The surface of DhaS that this binder covers is built from several helices and their neighbouring loops, and it combines aromatic and other nonpolar side chains with charged ones, many of them glutamates. DhaS is the dihydroxyacetone kinase transcriptional activator, here from Oscillospiraceae, and the binder is a helical minibinder of 94 residues. Every structure and outcome below is a computer's prediction, and none has been measured.

Target sequence: MADSMITKQALAASIKELMEREPLSKISVGDITSNCGVNRQTFYYHFKDKYELVNWIYYTETVKLMSSFSDRAHWTDGLGALCRYMRDNKRFYINALSTPGQNSFQEYLLEFARGLVRSLAEELLGESPIGEEDLEFIADFYAFAFVGLIMKWARHGMKEEPDGYILRVKEMTDASIHYALEKYKKE

Starting binder sequence: SRRLRGRLFFLKLALLKILFFGSYVRSMDPESRERHRRIIREEAREARREINRGAAELKREIRRAGSGRSARRMIRAVESVRRRANAVLDRILS

Predicted structure:
Amino acid sequence: MADSMITKQALAASIKELMEREPLSKISVGDITSNCGVNRQTFYYHFKDKYELVNWIYYTETVKLMSSFSDRAHWTDGLGALCRYMRDNKRFYINALSTPGQNSFQEYLLEFARGLVRSLAEELLGESPIGEEDLEFIADFYAFAFVGLIMKWARHGMKEEPDGYILRVKEMTDASIHYALEKYKKE
Amino acid sequence: SRRLRGRLFFLKLALLKILFFGSYVRSMDPESRERHRRIIREEAREARREINRGAAELKREIRRAGSGRSARRMIRAVESVRRRANAVLDRILS
Repeated sequence: MADSMITKQALAASIKELMEREPLSKISVGDITSNCGVNRQTFYYHFKDKYELVNWIYYTETVKLMSSFSDRAHWTDGLGALCRYMRDNKRFYINALSTPGQNSFQEYLLEFARGLVRSLAEELLGESPIGEEDLEFIADFYAFAFVGLIMKWARHGMKEEPDGYILRVKEMTDASIHYALEKYKKE
Repeated sequence: SRRLRGRLFFLKLALLKILFFGSYVRSMDPESRERHRRIIREEAREARREINRGAAELKREIRRAGSGRSARRMIRAVESVRRRANAVLDRILS
């Protein structure tokens, strides 16, 4: 199991290096294994195909990023950190997101955004009760908006600076979320 | 208190990691998911034990610190985190 992690990390580094120069669609398992000195059988022991390897990269990098949040108090700091991380690794994320059939990242982003919006809503509600289903709806509403905007930003080359982009998202959310919470909270 | 709110934040972060785990498992090819089923289930059981223990401990600390509206709100938030995490993990384990 520990040897398995070292091997997966080597495969991940290999495909990320190749993706700096080639579209994911043009990278073979043979290319990946040759680049890091692992045989094909070892690759297939861990992953069915290169897309499973990419999904594993999404998962592990997102978890690693979340582990760095321990001192953060404000929800937009989390979104900013995510967008900066993506831009610092933009060749991988733009390449992967441009490949048809890669929807796992949207699900990761959606779960991340839901969690952040939910945390904001709970902070703003203070002691006011709200139905669980209403809180979930509010979190969904803003999370889908965030994911749509982040995906558009990423697909168009991540041209805007993350901090400025997230400030606009915060302003739109702050302007509207109080009204949504007032409508659904229980007195 | 600031200490208790910090612990709640940590618990919410654990929930986010569990949500990501669930999303990753759902994204796996069915054959790959079955091939790794034992490991996936072991990780899910460990995560369930950890979140339930953390939630129980935090609720005890909140009750020890007070019983007002603020304490009740924090208890509800802890329970919401626990329920959401268990929903994801129980689905993986079903």

Each candidate is made from the working design, meaning the best binder so far, and is compared with it. All mutations are in the binder.

## Candidate 1: S70→Y

Is S70→Y, in helix 3, likely to harm binding?

Result: Yes, it is predicted to be very harmful. The binder's serine only grazes E127 in a target loop, and with tyrosine the binder can no longer be placed reliably on the target. The large ring may not fit here, though so slight an original contact leaves the cause uncertain.

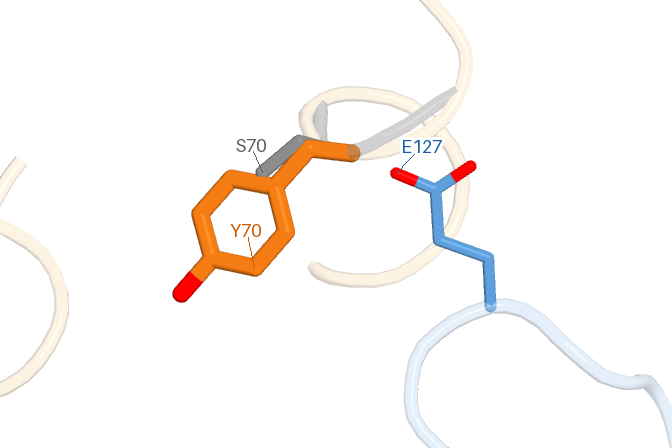
S70→Y is overlaid on the earlier pose beside target E127, with the old side chain gray, the new one orange and the target blue. These views use one predicted model apiece and draw its polar contacts as dashes; the text goes by what most predictions agree on, which may be fewer bonds.

## Candidate 2: L19→Q

Would L19→Q, in helix 1, hurt the binder's grip?

Result: No, it is expected to improve it. Leucine hardly reaches target E111, whereas glutamine rests against it. A polar amide is plausibly a better neighbour for a carboxylate than a hydrocarbon is. Elsewhere, binder F10 gains contact with target S70, and binder L16 loses target G115. This becomes the working design.

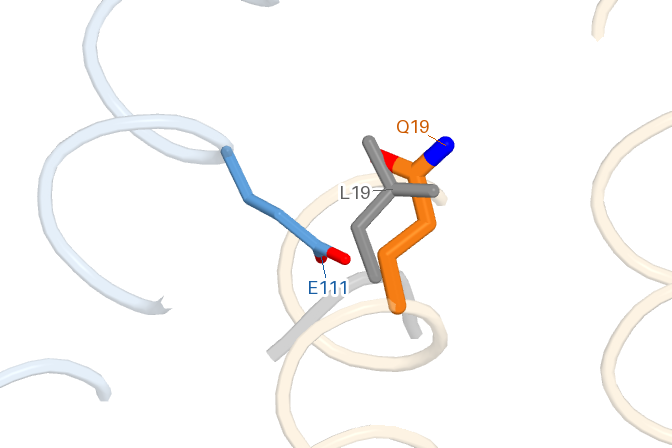
L19→Q is shown with target E111.

## Candidate 3: F10→T, Q19→L, R73→W

True or false: combining F10→T and Q19→L in helix 1 with R73→W in helix 3 would outperform the working design.

Result: False, the two are predicted to tie. Binder F10 lies against target S70 and D71, while threonine only brushes D71. Leucine at 19 again loosens the contact with target E111, and tryptophan at 73 covers target G126 and E127 as arginine does. Since undoing the glutamine should cost something, the other mutations may compensate, but the contacts do not show how. None is kept.

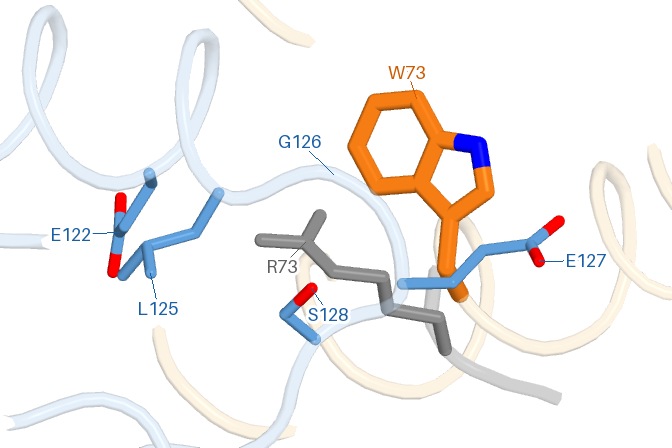
R73→W is shown with target E122 and L125 through S128.

## Candidate 4: Y24→N, R26→Y, R84→D

Is a binder with Y24→N and R26→Y in helix 1 and R84→D in helix 3 predicted to bind more strongly?

Result: No, its predicted binding is far weaker, with no dependable bound arrangement. Binder Y24 normally nestles against target N55, W56 and Y59, a largely aromatic patch that a small, polar asparagine would cover poorly. Binder R26 only skims target E111, and aspartate at 84 would in principle relieve repulsion from target R118. Losing Y24 is thus the likeliest cause, although it is not isolated.

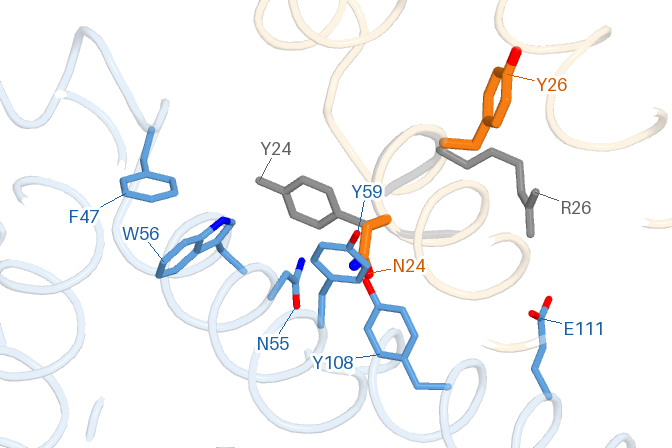
Y24→N and R26→Y are overlaid on the earlier pose near target N55, W56, Y59 and E111.

## Candidate 5: G22→A

Is G22→A, in helix 1, likely to be harmful to binding?

Result: No, it is predicted to be neutral. Neither residue keeps a contact with the target, though binder K17 fits less closely against target S67. Alanine generally favors a helix more than glycine does, but no advantage shows here, and glycine stays.

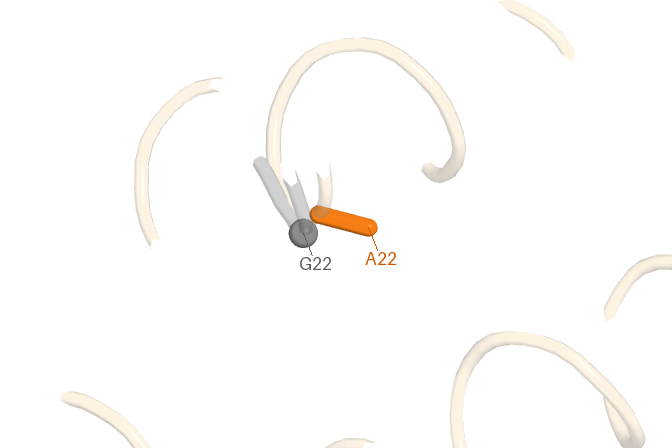
G22→A is shown with no target residue near enough to draw.

## Candidate 6: H36→F

Would H36→F, in helix 2, loosen the binder's hold?

Result: Yes, it weakens the modelled binding. Histidine touches target Y45 and hydrogen bonds to its backbone. Phenylalanine touches target Y45 and H46 but cannot form that bond, which probably matters more than the added contact. Several helix 1 contacts also lapse, including binder Y24 with target N55, although binder R73 gains a salt bridge to target E127. Histidine stays.

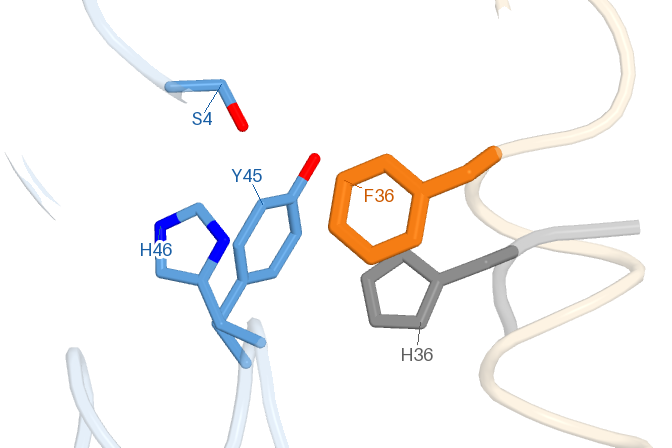
H36→F is shown with target S4, Y45 and H46.

## Candidate 7: F10→K, Y24→N, R35→M

True or false: F10→K and Y24→N in helix 1, with R35→M in helix 2, would beat the working design.

Result: False, the candidate is predicted to fall far short, and its position on the target is unresolved. It removes the F10 ring from beside target S70 and D71, and the Y24 ring from the aromatic patch. Methionine also cannot replace the hydrogen bonds from binder R35 to the backbone of target Y44 and Y45. Suspicion again falls on Y24→N, but any of these losses could contribute.

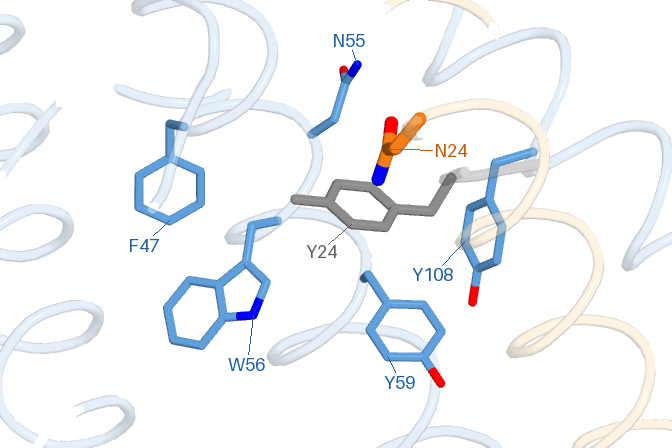
Y24→N is shown with target F47, N55, W56, Y59 and Y108.

## Candidate 8: E31→G

Is E31→G, in helix 2, predicted to strengthen binding?

Result: No, predicted binding is comparable. Binder E31 forms a salt bridge with target K48 in the starting design but has no lasting contact in the working design. Glycine has none either, so there seems little to lose. The mutation is not kept.

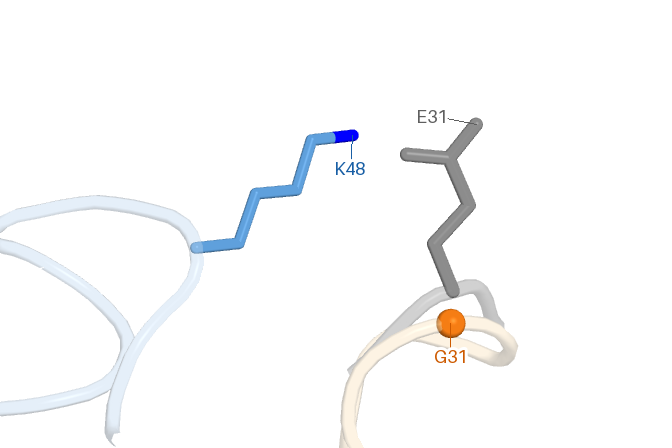
E31→G is shown with target K48.

## Candidate 9: K17→I, F20→Y, R84→P

Are K17→I and F20→Y in helix 1, together with R84→P in helix 3, likely to harm binding?

Result: Yes, the predicted harm is large, and no trustworthy complex emerges. Binder F20 sits among target Y59, T62, M66, Y108, E111 and F112, a mostly nonpolar pocket where an added hydroxyl may be hard to bury. Isoleucine cannot make the hydrogen bond from binder K17 to target S67, and proline may distort helix 3 near target R118. These possible causes cannot be separated.

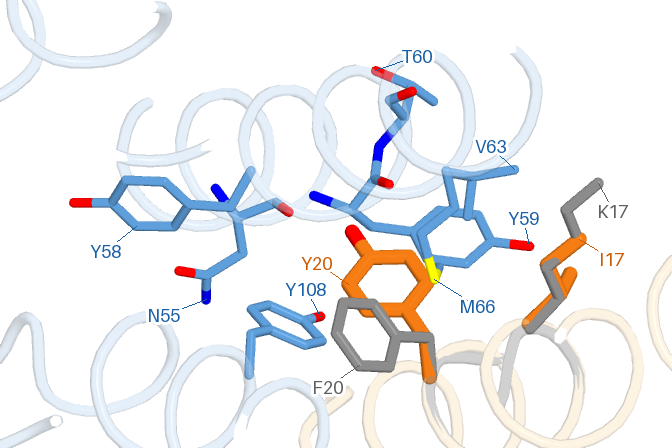
F20→Y and K17→I are overlaid on the earlier pose near target Y59, V63, M66 and Y108.

## Candidate 10: R69→H

Would R69→H, in helix 3, hurt the binder's grip?

Result: No, binding is expected to hold steady. Arginine and histidine both lean on target E127, suggesting that this contact does not need arginine's length or full positive charge. The working design keeps R69.

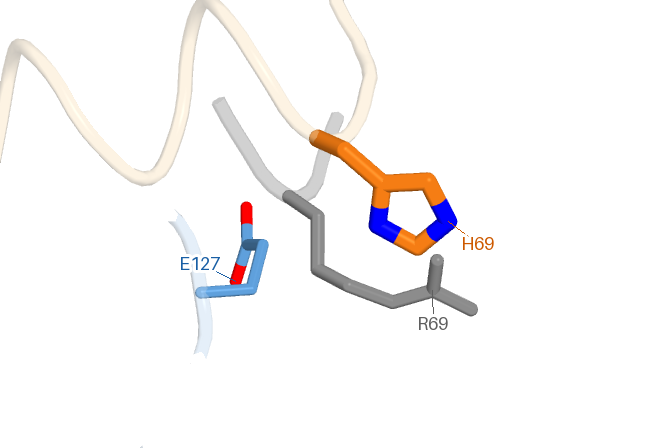
R69→H is shown with target E127.

## Candidate 11: K12→H

True or false: K12→H, in helix 1, would outperform the working design.

Result: False, it is predicted to do far worse, with no clear docking position. Binder K12 forms a salt bridge with target E122. Histidine is shorter and mostly uncharged at neutral pH, so it probably cannot sustain that pairing. Lysine stays.

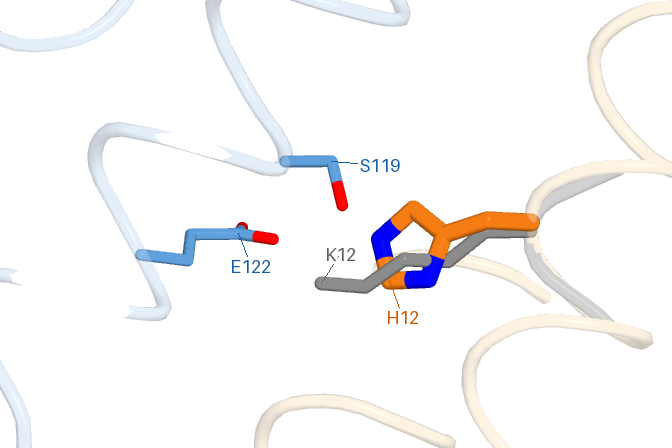
K12→H is overlaid on the earlier pose near target S119 and E122.

## Candidate 12: S23→I

Is S23→I, in helix 1, predicted to give stronger binding?

Result: Yes, computed binding is stronger. Serine touches target Y108 and hydrogen bonds to target E111. Isoleucine gives up that bond but lies across target E107, Y108 and E111, and its larger nonpolar surface plausibly fills the space better. Binder Q19 now hydrogen bonds to target E111, and binder R26 forms a salt bridge with target E107, while binder F10, L13 and K17 shed some contacts. This becomes the working design.

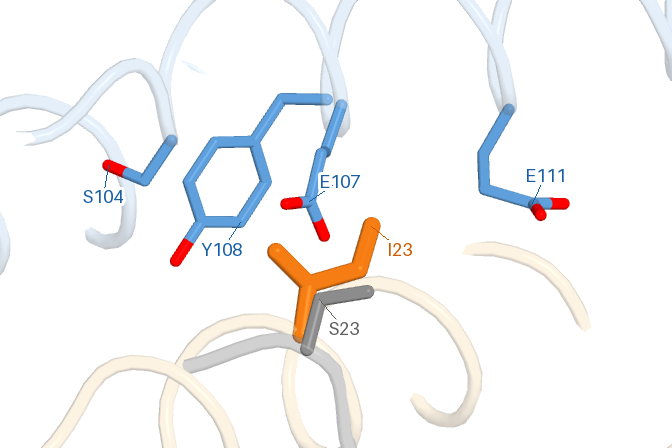
S23→I is shown with target S104, E107, Y108 and E111.

## Candidate 13: F10→R

Is F10→R, in helix 1, likely to be harmful?

Result: No, the predicted effect is neutral. Binder F10 now has no persistent target contact, and arginine finds none despite the nearby negative charge of target D71. The working design is unchanged.

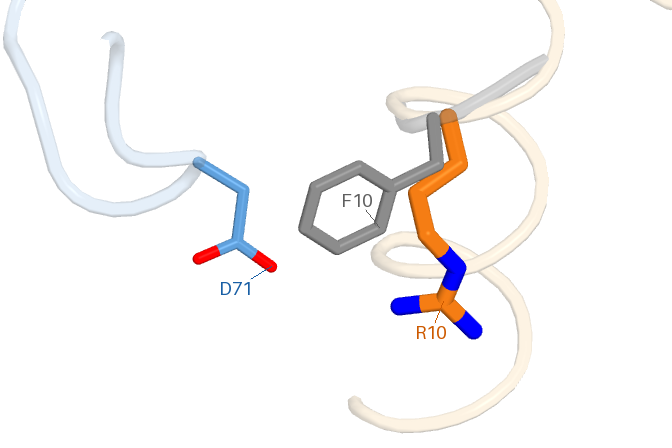
F10→R is shown with target D71.

## Candidate 14: F10→L, D29→S, A77→L

Would F10→L in helix 1, D29→S in the following loop and A77→L in helix 3 together weaken the binder's hold?

Result: No, they are predicted to strengthen it. Leucine at 10 reaches target S70 and D71, and leucine at 77 reaches target E122, both from previously unengaged positions. Serine at 29 loses the salt bridge to target K48 but keeps a backbone hydrogen bond to target E52, adds another hydrogen bond to it, and removes a negative charge from its vicinity. Binder F9 also shifts from target F69 and S70 to A73, H74 and W75. No single mutation can be credited, and all three enter the working design.

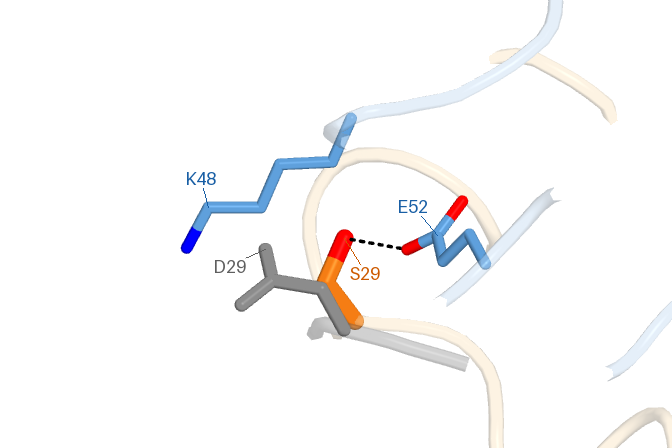
D29→S is shown with target K48 and E52.

## Candidate 15: Q19→A

True or false: Q19→A, in helix 1, would bind better than the working design.

Result: False, it is predicted to bind less well. Glutamine presses against target E111 and hydrogen bonds to it, while alanine scarcely reaches it. As with leucine, the missing amide is a reasonable explanation. Glutamine stays.

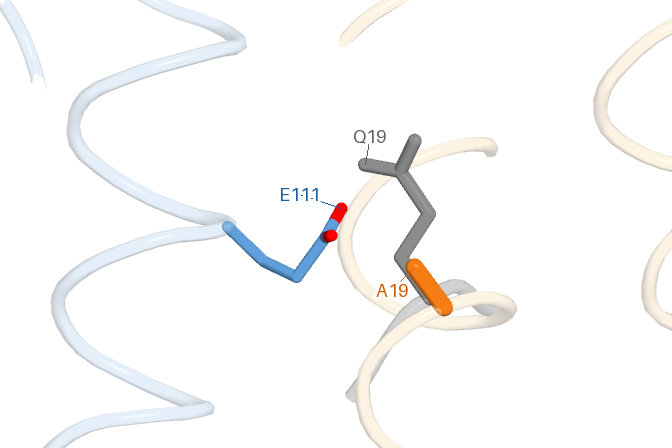
Q19→A is shown with target E111.

## What DhaS wants from a binder

The best design overall is candidate 14, which carries F10→L, L19→Q, S23→I, D29→S and A77→L. It is predicted to bind far better than the start, and its interface is modelled with confidence.

Final binder sequence: SRRLRGRLFLLKLALLKIQFFGIYVRSMSPESRERHRRIIREEAREARREINRGAAELKREIRRAGSGRSARRMIRLVESVRRRANAVLDRILS

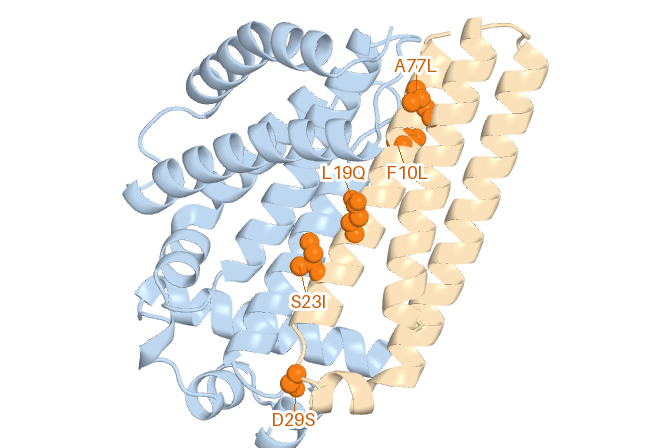
The final complex shows the target in pale blue and the binder in pale orange, with side chains that differ from the start as orange spheres.

The predictions favor an interface carried by binder helix 1. Its nonpolar F9, L13 and L16 gather around target W75, while the rings of binder F20 and Y24 cover the patch around target Y59. Single mutations give the clearest preferences: lysine at 12 for target E122, glutamine at 19 for target E111, isoleucine over serine at 23 beside target Y108, and, in helix 2, a hydrogen-bonding histidine at 36 for target Y45. Leucines at 10 and 77 with serine at 29 are favored as a set, and binder positions 22, 31 and 69 tolerate the substitutions tried.

The predictions argue against removing the binder's polar partners at 12, 19 and 36, and against a bulky tyrosine at 70. They also suggest leaving binder F20 and Y24 intact, although that evidence comes only from combined mutations.